# Editing a minibinder against a PIN domain-containing protein from Actinomycetota

Target sequence: MYVFDPSALIALFRGNEKAFDLMREADAGQLQLIFPAVAVAEANSFIQASESAWEPVLMGRIECTPLTAHVAITVGPWPGDLAVRHVVYESRAVRCDIATLEPDRYRPWSVPLLLL

Starting binder: PDEWRIRVLSAAFRLVLIRIFRAIRSNGSGGEDFIKEVEDLVRAMERAIENDEPDEIEEALDRLIRIYKSIRRR

In silico complex, binder last:
Amino acid sequence: MYVFDPSALIALFRGNEKAFDLMREADAGQLQLIFPAVAVAEANSFIQASESAWEPVLMGRIECTPLTAHVAITVGPWPGDLAVRHVVYESRAVRCDIATLEPDRYRPWSVPLLLL
Amino acid sequence: PDEWRIRVLSAAFRLVLIRIFRAIRSNGSGGEDFIKEVEDLVRAMERAIENDEPDEIEEALDRLIRIYKSIRRR
């Protein structure tokens, strides 16, 4: 199981082979992927992809997790960018690695990483 | 954002195409009826990329997604 951060989502749209391999493994039922909604939002602020382009990604064997009121209250006092906080929250909640190309964003956090 | 549009649509198209061929290989049925249409869409996608026509790429993607959803329902 892996949580994708904004950089991993962007890398998927750039054709990153490791990110594609993870999508294929999830489709085969061998692992689950988690896309925190704020990470999706940050990724799309950069790539500005249409819903048609996102649909193949979101229809995969993935769980897009919302920023619920409870989660928002929990991460609200935390430092750092909101997308990072949402990613860290979900990583800790399910105890899984964060797939990322930006490991330095997680240096203040004791969270396990998968470098893409 | 125009610099990203063709790359994003191409990545999305690739995901759907991989899933279609996996579904065909796994079952040996359900997807075979669409092989000609899929091949035609791949050629249309390649032409649209060559001609820098991102609207045509998106249309091809939308049609490919519909084919995959039909295969999934079976």

All structures and binding outcomes here were computed, and none was measured.

## Step 1: A to P at position 12, R to F at position 72

In the binder's first helix, A12 packed against target A53 and P56; in its third, R72 grazed target M59. The edits were predicted to reduce affinity and were dropped. P12 touched target F13 and A53, while F72 found no lasting partner. Proline may have strained the helix.

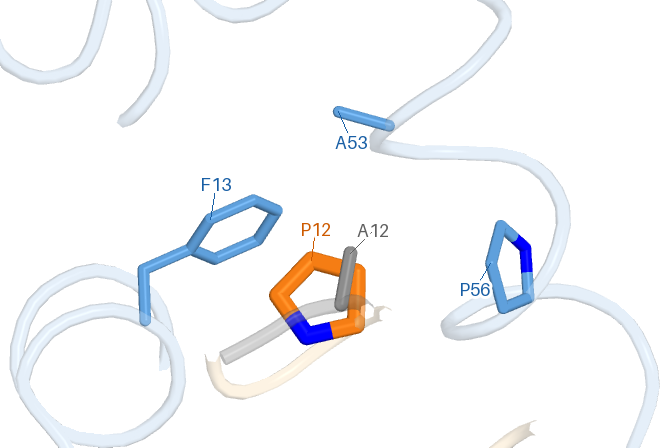
A to P at position 12 (old side chain gray, new orange), with target F13, A53 and P56 in blue. The close-ups each come from a single predicted structure, whose polar contacts are dashed; the text goes by what most predictions agree on, which may be fewer bonds.

## Step 2: V to T at position 8, A to F at position 12

Binder V8 rested on target F13 and I47, one turn from A12. The variant was a weaker predicted binder than the starting design. T8 hydrogen-bonded to the target F13 backbone but left I47. F12 reached target F13, F20, P56 and V57, yet neighboring binder residues lost contacts, suggesting that the ring crowded the interface.

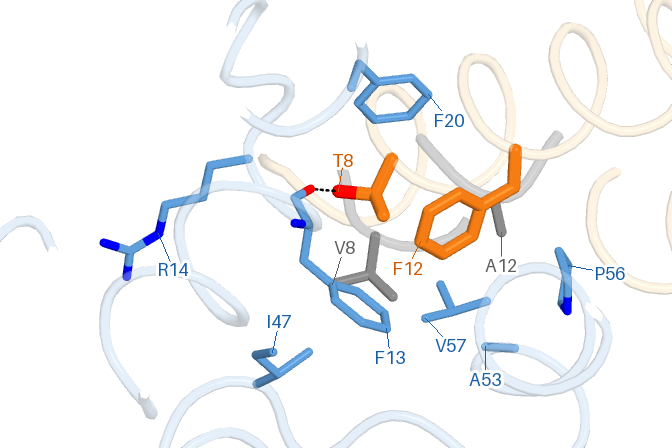
The edits at positions 8 and 12, near target F13, F20, I47 and P56.

## Step 3: L to N at position 9, R to E at position 19

Binder L9 brushed target A53, while R19 formed a salt bridge with target D27 and a hydrogen bond to the P56 backbone. The variant seemed, in the model, to bind far less strongly. No reliable placement emerged, though repulsion between binder E19 and target D27 was a plausible cause.

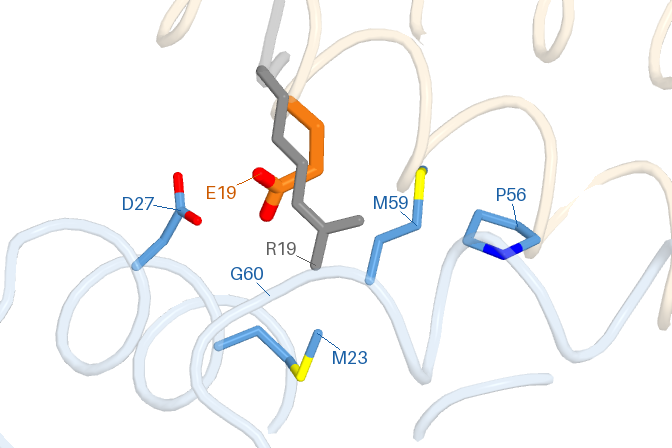
R to E at position 19, near target D27 and P56.

## Step 4: L to R at position 15, I to R at position 65

Binder L15 sat against target F20, P56 and V57, and I65, in the third helix, against P56. With both arginines, the binder was predicted to hold the target far less firmly. Its position was uncertain; placing charges against this hydrophobic patch was probably costly.

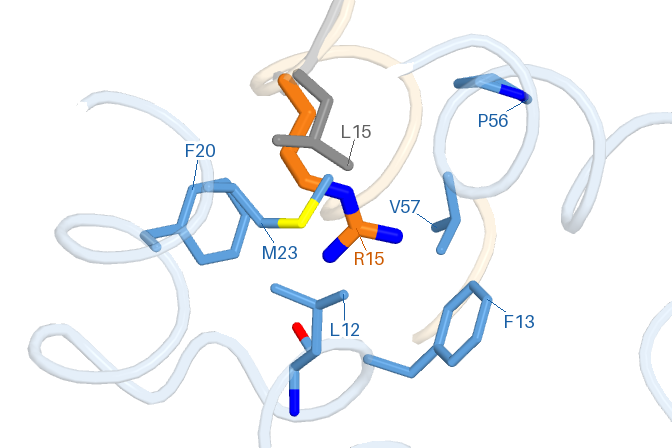
L to R at position 15, overlaid on the earlier pose, near target F20, P56 and V57.

## Step 5: L to Y at positions 9 and 61

Both binder leucines lay near target A53, with L61 also skimming S52 and P56. The predicted advantage went to the starting design. Y9 hydrogen-bonded to target S50 and Y61 to the S52 backbone, but binder E58 lost its bond to S50. The rings may have displaced more useful contacts than they added.

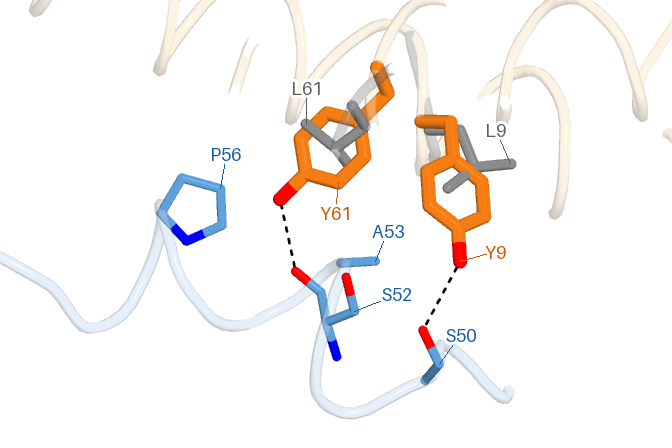
L to Y at positions 9 and 61, near target S50, S52, A53 and P56.

## Step 6: E to D at position 58, L to I at position 61

Binder E58, a helical turn from L61, hydrogen-bonded to target S50 and packed against S52. Computed binding came out worse, so the starting design remained the best so far. D58 bonded to target S52 instead, perhaps too short to reach S50, and I61 made only glancing contact.

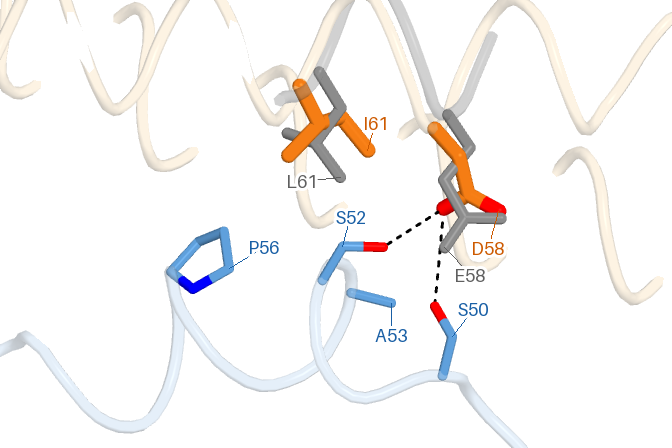
The edits at positions 58 and 61, near target S50, S52 and P56.

## Step 7: I to M at position 18, R to K at position 19

Binder I18 lay against target F20 and R24, and R19 paired with target D27. The edits were predicted to enhance affinity and were carried forward. M18 extended its contacts to D27, while K19 kept the salt bridge and lay along target P56 and M59. These flexible chains may have fitted better, though neither was tested alone.

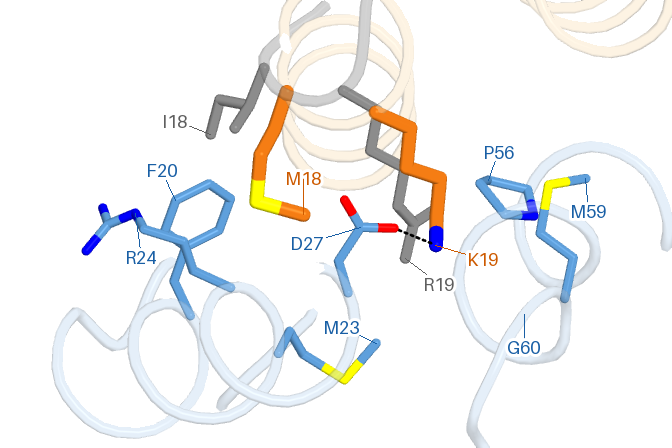
The edits at positions 18 and 19, near target F20, R24, D27 and M59.

## Step 8: A to S at position 12, S to E at position 26

Binder A12 now touched target A53, and S26 had no consistent partner. The variant was a stronger predicted binder and became the best design so far. S12 hydrogen-bonded to the A53 backbone, apparently adding a polar anchor with little bulk. E26 made no lasting contact here, but its charge could have contributed.

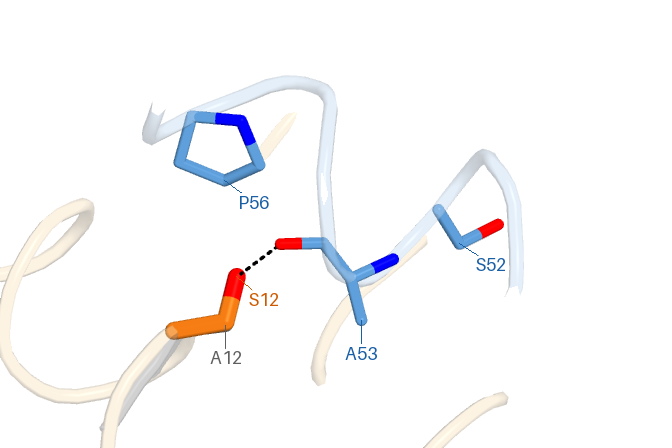
A to S at position 12, near target S52, A53 and P56.

## Step 9: R to P at positions 7 and 14

Binder R7 packed against target R14. The binder's own R14 formed a salt bridge with target E17 and touched F20, close to the like charge of R24. The modelled variant appeared to bind far less strongly than the best design so far. P7 only grazed target F13, and P14 kept F20 but lost E17. The prolines probably distorted the first helix.

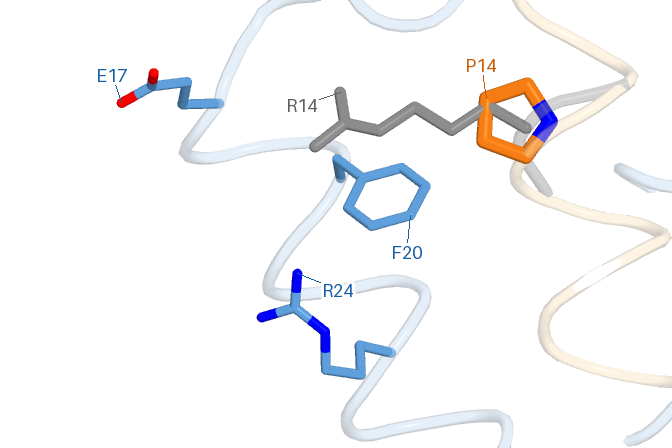
R to P at position 14, near target E17, F20 and R24.

## Step 10: A to L at position 11, R to K at position 22

Binder A11 faced target F13, while R22 touched target A28 and formed a salt bridge with D27. With these edits, the predicted hold was far weaker. No dependable pose explained why, although leucine may have been too large for the space beside F13.

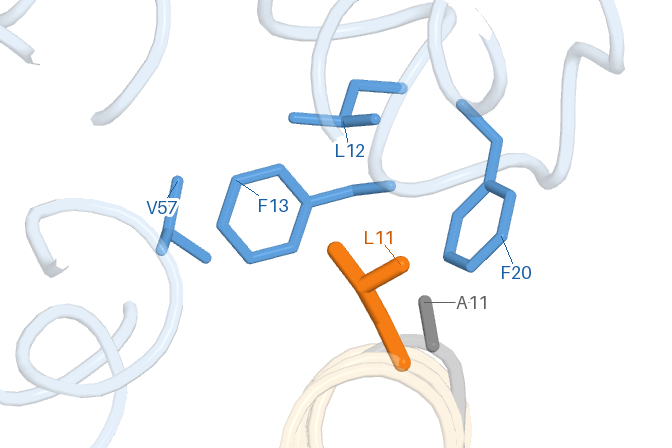
A to L at position 11, near target F13 and F20.

## Step 11: M to H at position 18, L to F at position 61

Binder M18 spanned target F20, R24 and D27, and L61 touched target S52. The prediction heavily favored the best design so far. H18 hydrogen-bonded to D27 but left F20. F61 spread onto target A53 and P56, while binder E58 and D62 lost their bonds to target S50 and S52. As in step 5, a ring at 61 may have disturbed its polar neighbors.

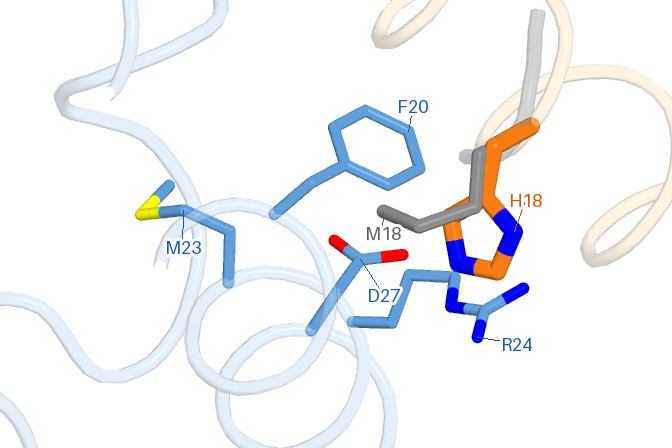
M to H at position 18, near target F20, R24 and D27.

## Step 12: R to K at position 14, L to I at position 15

Binder R14 paired with target E17, and L15 packed against target F20, M23 and V57. Computed binding was about equivalent, and the edits were not kept. K14 lost the salt bridge but also the proximity to target R24, possibly offsetting effects. I15 stayed in the hydrophobic patch, on target F20 and P56.

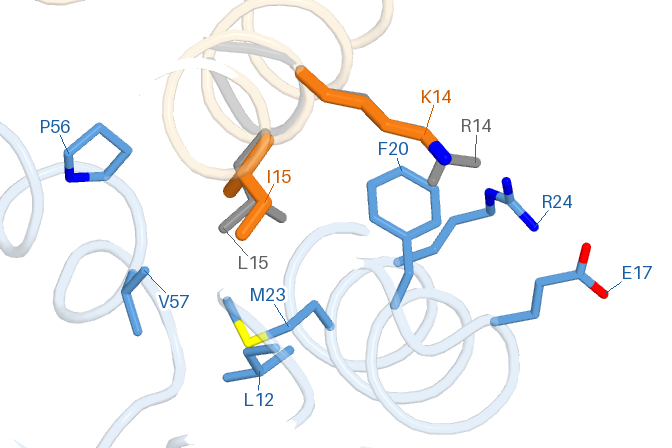
The edits at positions 14 and 15, near target E17, F20, R24 and P56.

## Step 13: R to P at position 22, E to D at position 58

Binder R22 engaged target D27 and A28, and E58 bonded to target S50. The edits were predicted to reduce affinity relative to the best design so far. P22 had no stable contact and D58 merely brushed target S52. Losing both polar links likely mattered.

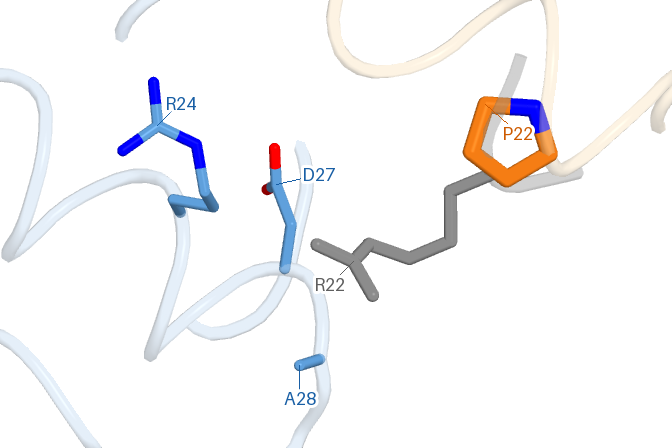
R to P at position 22, near target D27 and A28.

## Step 14: L to I at position 15, V to A at position 16

Binder L15 touched target F20, M23 and V57, and V16 touched target P56. The variant was a stronger predicted binder and was carried forward. I15 packed against F20, P56 and V57, and A16 retained P56. Binder K19 traded its salt bridge for a bond to the P56 backbone, and both it and M18 reached M23. The smaller alanine may have let the helix settle, but step 12 paired I15 with a different edit, so credit remained uncertain.

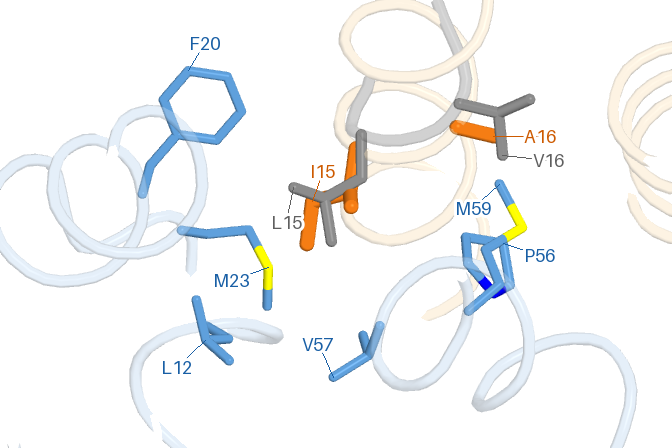
The edits at positions 15 and 16, near target F20, M23, P56 and V57.

## Step 15: V to G at position 8, E to A at position 26

Binder V8 covered target F13 and I47, and E26 now formed a salt bridge with target R61. In the model, the variant seemed to bind far less strongly than the best design so far. G8 scarcely reached F13, A26 lost the bridge, and binder R7 left target R14. Glycine probably left a gap and loosened the helix.

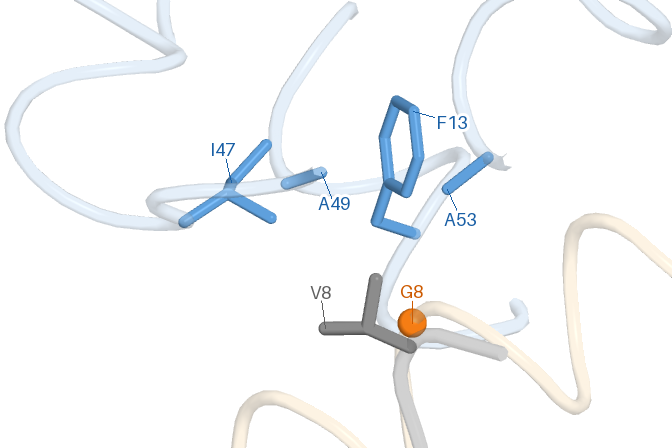
V to G at position 8, near target F13 and I47.

## Step 16: R to E at position 7, Y to E at position 68

Binder R7 hydrogen-bonded to the backbone of target R14, and Y68 rested on target M59. With both glutamates, the binder was predicted to hold far less firmly. E7 gained a salt bridge with target R14 and E68 still touched M59, but binder V8 lost target I47 and I15 lost V57. The new charge pair apparently could not offset poorer packing.

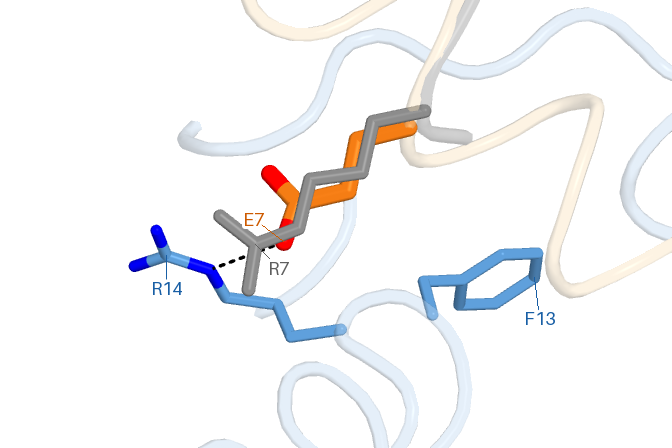
R to E at position 7, near target F13 and R14.

## Step 17: A to V at position 11, R to A at position 73

Binder A11 touched target F13, while R73 had no regular partner. The predicted result was a tie, and the edits were not kept. V11 still packed against F13 and A73 stayed clear of the target, suggesting room for modest growth at 11.

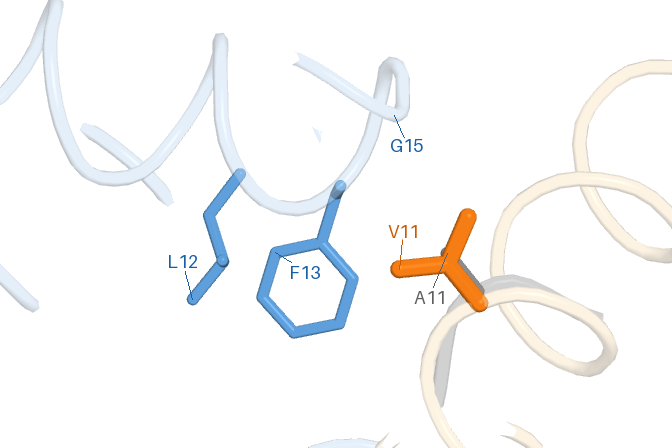
A to V at position 11, near target L12, F13 and G15.

## The final design

The best design overall came from step 14 and carried S12, I15, A16, M18, K19 and E26. It was predicted to bind far better than the start, with a confidently modelled interface.

Final binder: PDEWRIRVLSASFRIALMKIFRAIRENGSGGEDFIKEVEDLVRAMERAIENDEPDEIEEALDRLIRIYKSIRRR

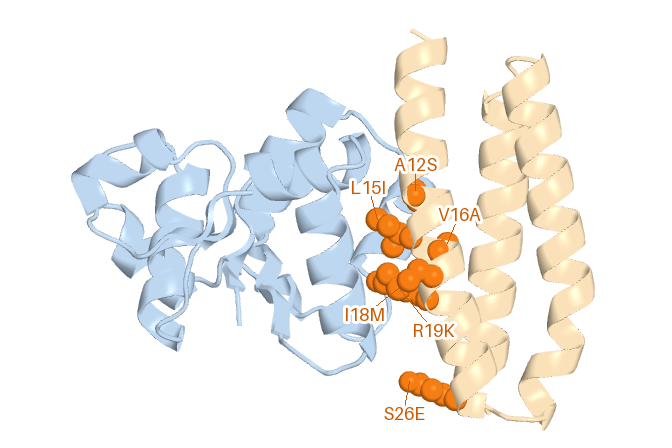
The final complex, with the target pale blue, the binder pale orange and changed side chains as orange spheres.

## What the target wants from a binder

The predictions favored an intact first helix laid across target F13, F20, I47, P56 and V57. It carried aliphatic side chains at binder positions 8 and 15, methionine at 18, and small residues between: alanine or valine at 11, serine at 12 and alanine at 16. Binder W4, I65 and Y68 extended the packing.

Around that core, the favored binder had K19 and R22 near target D27, E26 opposite R61, R7 at the target R14 backbone, and E58 and D62 at S50 and S52.

Edits were tested in pairs, so individual blame remained tentative. The predictions argued against proline or glycine in the first helix, rings at 12 or 61, charge at 15 or 65, acids at 7, 19 or 68, and shortening E58.